The starting design is a helical minibinder of 84 residues that sits against a patch made mostly of loops on CheD, a probable chemoreceptor glutamine deamidase from Clostridia. All structures and binding outcomes here are computed predictions, and none comes from an experiment.

Target sequence: MSNLIVVGISDFKIARVPDILVTYALGSCVGTCLYDTSLKLAGLSHILLPESSICKNDNNVMKYADTAIVELVRLMERNGASRYRMIAKIAGGANMFASTGTSVGERNVIAVKNELNKLGIRIVAEDTGKNYGRTVEFNPEDGSMLVKSVLHGIRVL

Starting design: NDPEITEEEVEKFLEEAKKIKELAEEGVSEKEIIEKIKKLAKKVKNQLFKLFLLRTMVSDIGLFDDESLKELQKETVERYLKNQ

Here is the predicted structure of the unmutated complex.
């Protein structure tokens, strides 16, 4: 029996076959899935903010792109993964209010991409930006990411 | 099943959310802004869209640590999962 492993805001978790990772309602937040294709081990992070320097006294490393991605890689490596076998799929980073200037969502996407690039992890699929919310389900069995929206259907990445 | 929501309803709720954000930018107190967010959320019957709306406003206004809004998000997730 497969379990649905729910990743909350500012959190990350890992899963193996047959379990499914899910995170709900990505607005400006970015859902980042890291996947070791040989081990079939996945990690999903629900990143809220781009940089840990925004909140000096916050010790939640899972909240920020610049700390969460490194720490998720480390968790996966402790569980037998190798970053050299990992790929990434990302979704979220919406800009809901159509205001001028760089939105929180845009900054989050940039920060996630920067951290993955520093770690040498290739982004193989992306569904970011736009102006609508997304739910992500990731299946370690085949490496598929379903991106669901209330009004825009389902994409498979 | 999560109650349906139309494109017109989504646009209307997003416009209401934008007005709340504008009030926060004008310096309306956090307490009053939180009350307005909760009032708007009560109008939304589709649980997944309600969750998205709450998280978007919390993120854009910077109310990440408010316990009542965290609890409302948690309740919304629970209701959504019950409906599946």
């Amino acid at each position: 029996m497969s379990n649905l492993i729910v990743v909350g805001i500012s959190d990350f978790k890992i899963a193996r076959v047959p379990d499914i990772l899910v995170t709900y309602a990505l607005g400006s937040c970015v859902g980042t899935c890291l996947y070791d294709t040989s081990l079939k081990l996945a990690g999903l992070s629900h990143i809220l903010l781009p940089e840990s320097s925004i909140c000096k006294n916050d010790n939640n490393v899972m909240k920020y792109a610049d700390t969460a991605i490194v720490e998720l890689v480390r968790l996966m490596e402790r569980n037998g993964a190798s970053r050299y076998r990992m790929i990434a799929k990302i979704a979220g980073g919406a800009n809901m209010f159509a205001s001028t200037g760089t939105s929180v969502g845009e900054r989050n996407v940039i920060a996630v991409k920067n951290e993955l690039n520093k770690l040498g992890i290739r982004i193989v699929a992306e569904d970011t930006g736009k102006n609508y919310g997304r739910t992500v389900e990731f299946n370690p069995e085949d490496g598929s990411m379903l991106v669901k929206s209330v009004l825009h259907g389902i994409r498979v990445l | 099943n999560d109650p349906e929501i139309t494109e017109e309803e989504v646009e209307k709720f997003l416009e209401e959310a934008k007005k709340i954000k504008e009030l926060a930018e004008e310096g309306v107190s956090e307490k009053e802004i939180i009350e307005k967010i909760k009032k708007l959320a009560k109008k939304v019957k589709n649980q997944l869209f309600k969750l998205f709306l709450l998280r978007t406003m919390v993120s854009d206004i910077g109310l990440f640590d408010d316990e009542s809004l965290k609890e409302l998000q948690k309740e919304t997730v629970e209701r959504y999962l019950k409906n599946q």

The binder's third helix supplies the middle of the interface, where Phe52 lies against target residues including Leu26, Met96 and Gly133, and Arg55 hydrogen bonds to the target's backbone. The first and third helices together surround target Phe97, the fourth covers target Tyr24, and a loop brings binder Phe64 onto target Leu48 and Leu49. Each mutant is built from and compared with the working design, meaning the best one so far.

What does p.Asp60Glu do to the starting design? Predicted affinity stays about the same, and the mutation is not kept. On the third helix, both acids rest against target Phe97, so the extra methylene preserves the charge and finds no new partner here.

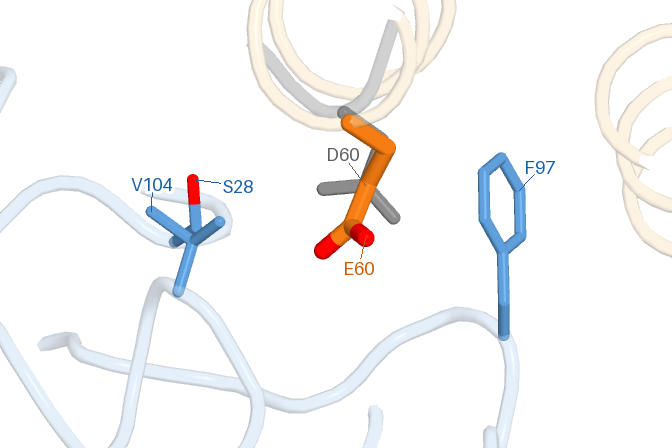
The p.Asp60Glu site, with the old side chain in gray, the new one in orange, and target Ser28, Phe97 and Val104 in blue. Throughout, dashed lines are the polar contacts of just the one model drawn; the discussion ignores those that don't recur across predictions.

How does p.Arg55Lys fare? This mutant is expected to be a weaker binder, so Arg55 stays. The arginine lies against target Ile9 and hydrogen bonds to the backbone of target Tyr24. The lysine mutant cannot be placed reliably, leaving its contacts unknown. Since both residues are positive, arginine's reach and flat, hydrogen-donating guanidinium group probably matter beyond charge alone.

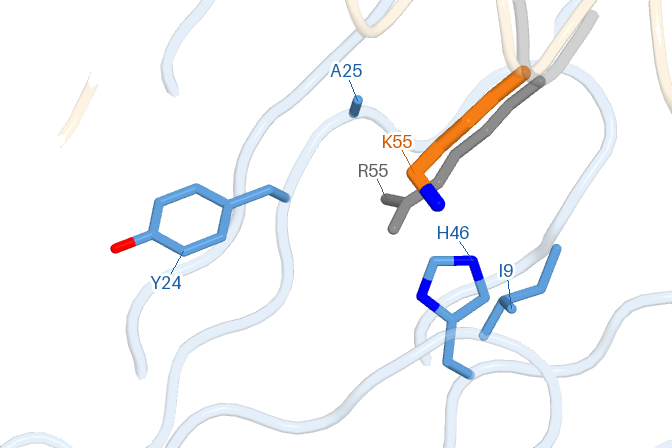
The p.Arg55Lys mutation beside target Ile9, Tyr24, Ala25 and His46.

What follows from p.Arg55Glu + p.Phe64Glu? Predicted affinity falls, and the pair is dropped. There is no trustworthy pose to inspect, but acids replace both the arginine that bonds to target Tyr24 and the ring that covers target Leu48 and Leu49. Either loss could be responsible.

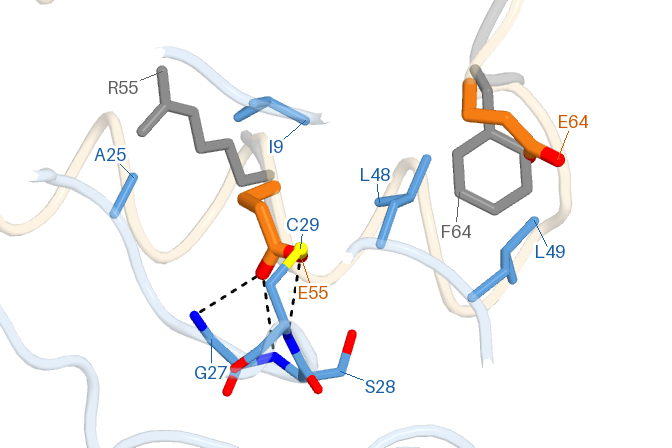
The p.Arg55Glu + p.Phe64Glu sites, with target residues including Ile9, Ala25, Leu48 and Leu49.

What is the effect of p.Phe52Glu, on the third helix? Predicted affinity rises sharply, and this mutant becomes the working design. Phenylalanine touches target Leu26, Gly27, Met96, Tyr132 and Gly133, whereas glutamate touches only Ala25 and Gly133. Binder Lys18 also loses its contact with target Phe97. A smaller footprint does not explain the gain. One possibility is that the acid suits the positive charge of nearby target Arg134, although no salt bridge appears.

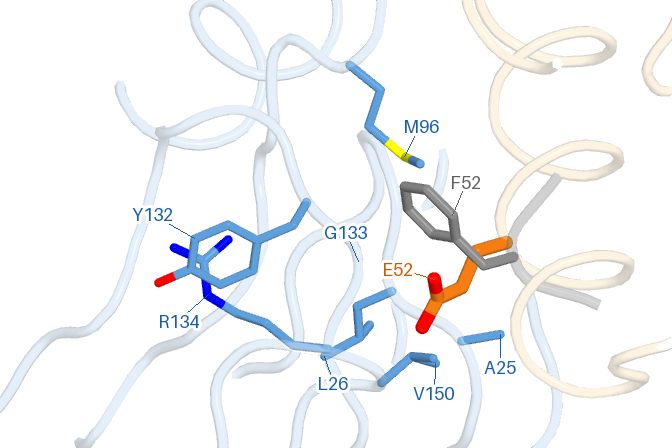
The p.Phe52Glu mutation among target Ala25, Leu26, Met96, Tyr132, Gly133 and Arg134.

Does p.Asp65Glu change anything? Expected binding is essentially level, and Asp65 remains. Either acid in this binder loop forms a salt bridge with target Lys63 while lying close to the negative target Asp58, so lengthening the side chain seems to leave attraction and repulsion in much the same balance.

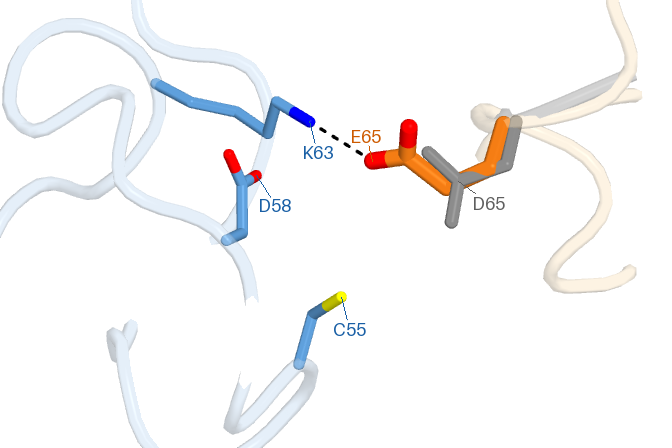
The p.Asp65Glu mutation near target Cys55, Asp58 and Lys63.

How does p.Glu52His compare with the working design? It is expected to be a much weaker binder and is set aside. Histidine retains the contacts with target Ala25 and Gly133 and adds one with Arg134. Meanwhile, target Ala25 gains contact with binder Arg55 and loses it with binder Leu48. A largely neutral ring touching Arg134 is apparently no substitute for a negative charge in its vicinity.

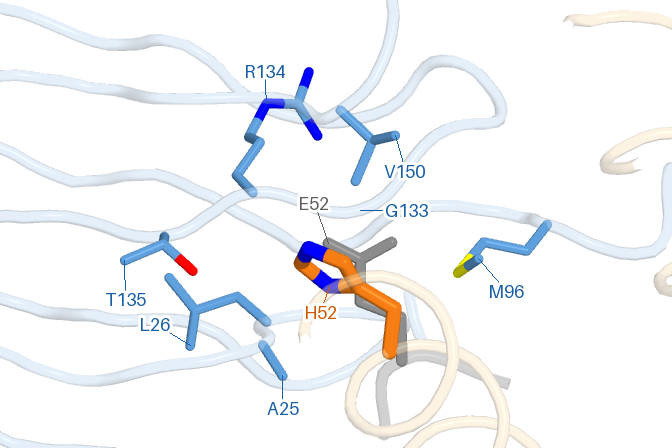
The p.Glu52His mutation with target Ala25, Gly133, Arg134 and Thr135.

What happens with p.Leu48Arg + p.Leu81Val? Predicted affinity falls steeply, so both leucines stay. Binder Leu48 lies against target Tyr24, Ala25 and Val150, of which arginine keeps only Val150. On the fourth helix, Val81 still reaches target Tyr24. Elsewhere, binder Arg55 gains target Ala25, and binder Lys21 leaves target Phe97. Poorer nonpolar packing at binder position 48 is a plausible cause, but the shorter valine may contribute.

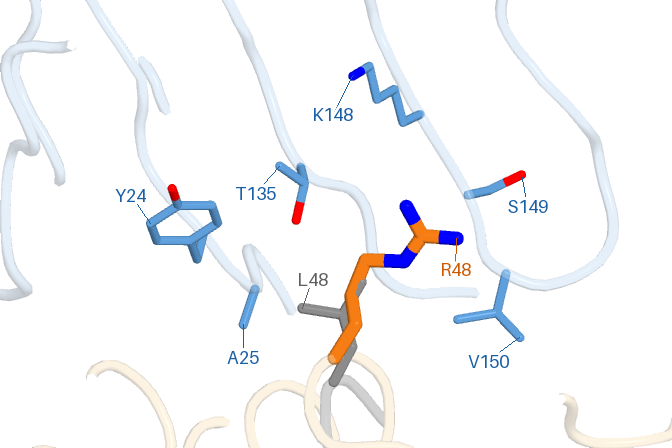
The p.Leu48Arg mutation facing target Tyr24, Ala25, Lys148 and Val150.

Where does p.Leu14Phe, on the first helix, lead? The result is expected to be a far weaker binder, and it is not carried forward. Leucine touches target Met96 and Phe97, but phenylalanine touches only Met96, and binder Leu48 loses target Ala25. The larger, stiffer side chain may fit poorly enough to shift how the binder sits.

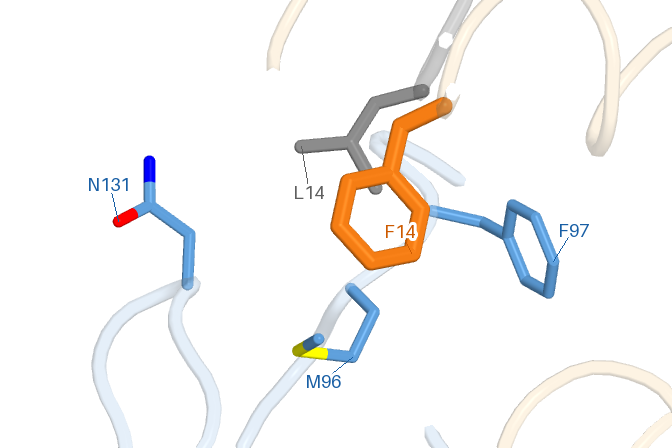
The p.Leu14Phe mutation next to target Met96, Phe97 and Asn131.

What comes of p.Ser59Ala + p.Val77Leu? Predicted affinity rises, and both mutations enter the working design. On the third helix, Ser59 hydrogen bonds to target Ser28, while alanine merely grazes target Ser28, Leu48 and Val104. On the fourth, Val77 has no consistent target contact, while the longer leucine reaches target Tyr24. Binder Arg55 also picks up target Ala25. Better cover for the tyrosine ring may outweigh the lost hydrogen bond, though neither mutation is tested alone.

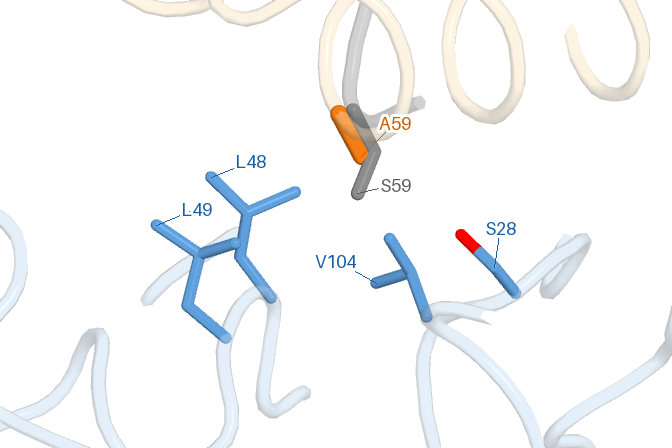
The p.Ser59Ala mutation with target Ser28, Leu48, Leu49 and Val104.

How does the design respond to p.Glu52Arg + p.Met57Gly? Its predicted affinity drops a long way, and the pair is rejected. In the working design, Glu52 meets target Ala25 and Gly133, and Met57 meets target Phe97. The mutant's placement is too uncertain to give new contacts. Reversing the charge near target Arg134 could hurt, as could glycine, which removes a nonpolar side chain and tends to destabilize helices.

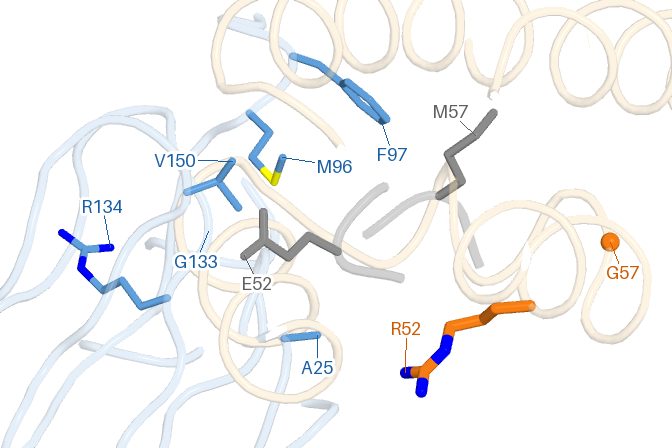
The p.Glu52Arg + p.Met57Gly mutant laid onto the earlier design's pose, with target Ala25, Phe97, Gly133 and Arg134.

What about p.Glu52Gln? A much weaker binder is expected, so Glu52 stays. Glutamine touches the same target residues, Ala25 and Gly133, although binder Lys21 loses target Phe97. Because the amide is nearly the same size and shape as the acid, this comparison is the clearest reason to infer that negative charge matters at this position.

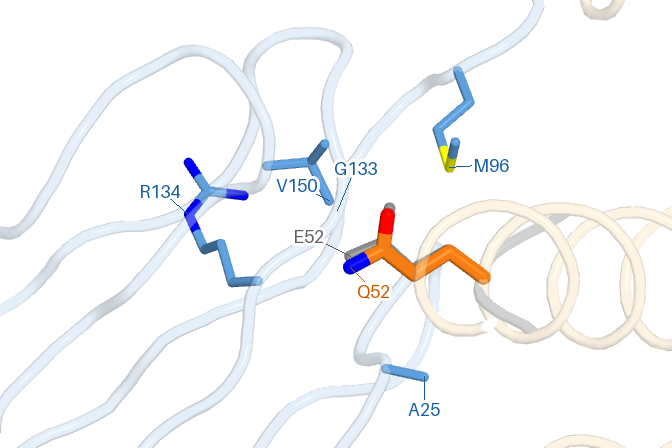
The p.Glu52Gln mutation beside target Ala25, Met96, Gly133 and Arg134.

What does p.Leu14Ala do? Predicted affinity hardly moves, and the working design is unchanged. Leucine rests on target Met96, whereas alanine only brushes Met96 and Phe97. Binder Phe49 and Glu52 now meet target Met96, and binder Leu53 meets target Phe97, while binder Lys21 and Asp60 lose that ring. The gains and losses seem to cancel.

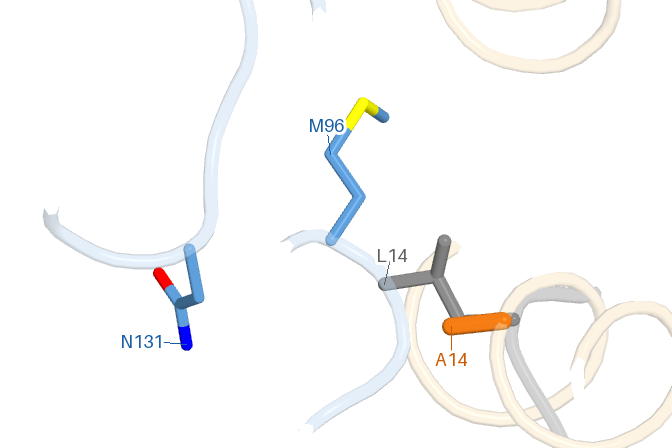
The p.Leu14Ala mutation near target Met96 and Asn131.

How does p.Lys18Val + p.Leu53Ile turn out? It is expected to be a far weaker binder, and neither mutation is retained. Beforehand, Lys18 only skims target Phe97 and Ala98, and Leu53 only skims Phe97. Afterward, no dependable pose emerges. Such light contacts do not explain so large a loss. Both new side chains branch close to the backbone, which might disturb the binder's own helices or their packing.

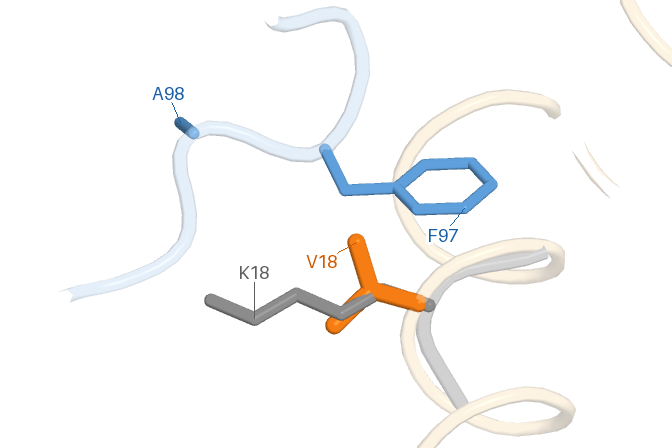
The p.Lys18Val mutation, with the mutant laid onto the earlier design's pose, beside target Phe97 and Ala98.

What is the result of p.Thr6Ile + p.Ala17Ser? Expected binding is about as strong as before, and the pair is left out. Binder position 6, in a loop, makes only glancing contact with target Leu151 as either residue. On the first helix, serine keeps alanine's contact with target Phe97, though binder Lys21 loses its own. A peripheral change and an exchange of small side chains appear to be tolerated together.

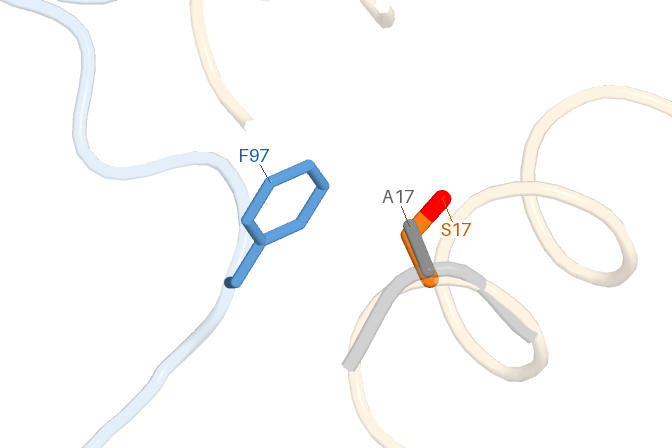
The p.Ala17Ser mutation against target Phe97.

Which way does p.Glu52Met + p.Phe64Asp move the design? Predicted affinity falls, so the working design stands. Methionine keeps target Ala25 and trades Gly133 for Gly27 and Met96. Binder Phe64 covers target Leu48, Leu49 and Cys55, whereas aspartate keeps only Leu48 and forms a salt bridge with target Lys63. Elsewhere, binder Leu48 gains target Tyr24, binder Ala59 gains target Leu48, and binder Arg55 loses target Ala25. The new contacts apparently fail to repay the loss of the acid at 52, the ring at 64, or both.

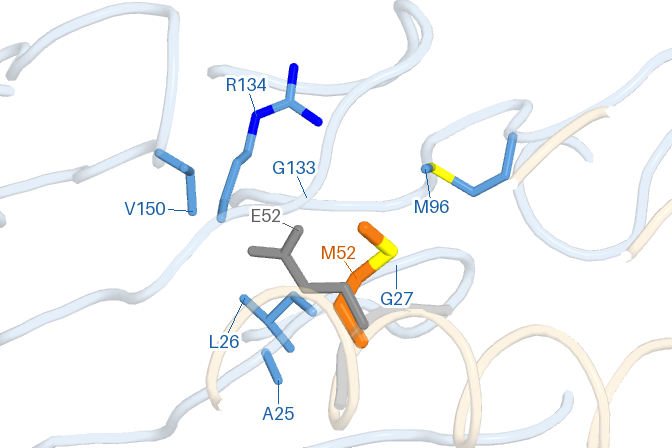
The p.Glu52Met mutation among target Ala25, Gly27, Met96, Gly133 and Arg134.

What does p.Leu14Ala + p.Asp60Glu give? This mutant is expected to be a stronger binder and becomes the working design. Alanine again gives up leucine's firm contact with target Met96, which binder Phe49 and Glu52 now touch. Glu60 keeps target Phe97 and also reaches target Val104, lying against it and hydrogen bonding to its backbone. Binder Arg55 adds a hydrogen bond to the backbone of target Ala25. Each mutation alone makes little difference, so the smaller residue at 14 may let the longer acid settle within reach. However, p.Asp60Glu alone is tested only in the starting design, and the intervening mutations could also be what makes it useful.

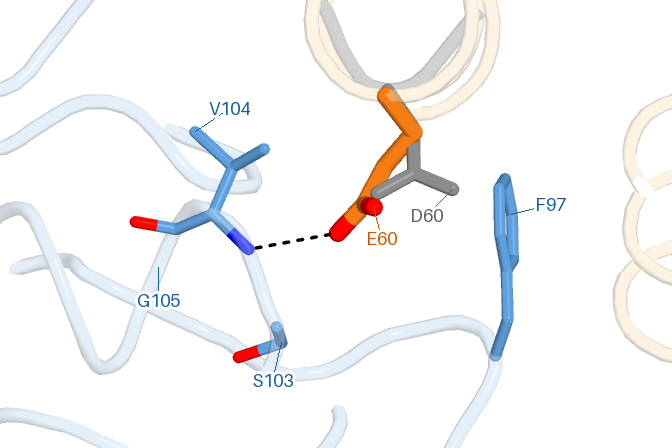
The p.Asp60Glu mutation with target Phe97, Ser103, Val104 and Gly105.

The best design overall carries p.Leu14Ala + p.Phe52Glu + p.Ser59Ala + p.Asp60Glu + p.Val77Leu. It is expected to be a much stronger binder than the start, and its interface is modelled with confidence.

Final design: NDPEITEEEVEKFAEEAKKIKELAEEGVSEKEIIEKIKKLAKKVKNQLFKLELLRTMVAEIGLFDDESLKELQKETLERYLKNQ

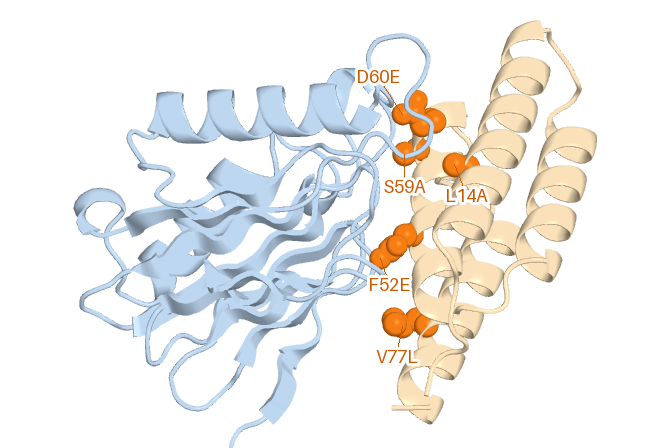
The whole final complex, with the target in pale blue, the binder in pale orange, and side chains that differ from the start as orange spheres.

Against this target, the predictions favor a few specific charged side chains on the binder's third helix, surrounded by nonpolar packing. Glutamate at 52, beside target Ala25 and Gly133, is the clearest preference. Arginine at 55 bonds to the backbone of target Tyr24 and Ala25, and glutamate at 60, in a design with alanine at 14, bonds to that of target Val104.

Around these, the favored arrangement encloses target Met96 and Phe97 with binder Ala17, Phe49, Leu53, Thr56 and Met57, edged by Lys18 and Lys21. Binder Leu48 covers target Ala25 and Val150, binder Leu77, Tyr80 and Leu81 cover target Tyr24, and the ring of binder Phe64 rests on target Leu48 and Leu49.

The predictions argue against a neutral residue at binder position 52, lysine at 55 and a bulky ring at 14. Less certainly, since the evidence comes from paired mutations, they also disfavor charge at 48 or 64, reversed charge at 52 or 55, glycine at 57, and branching near the backbone at 18, 53 or 81.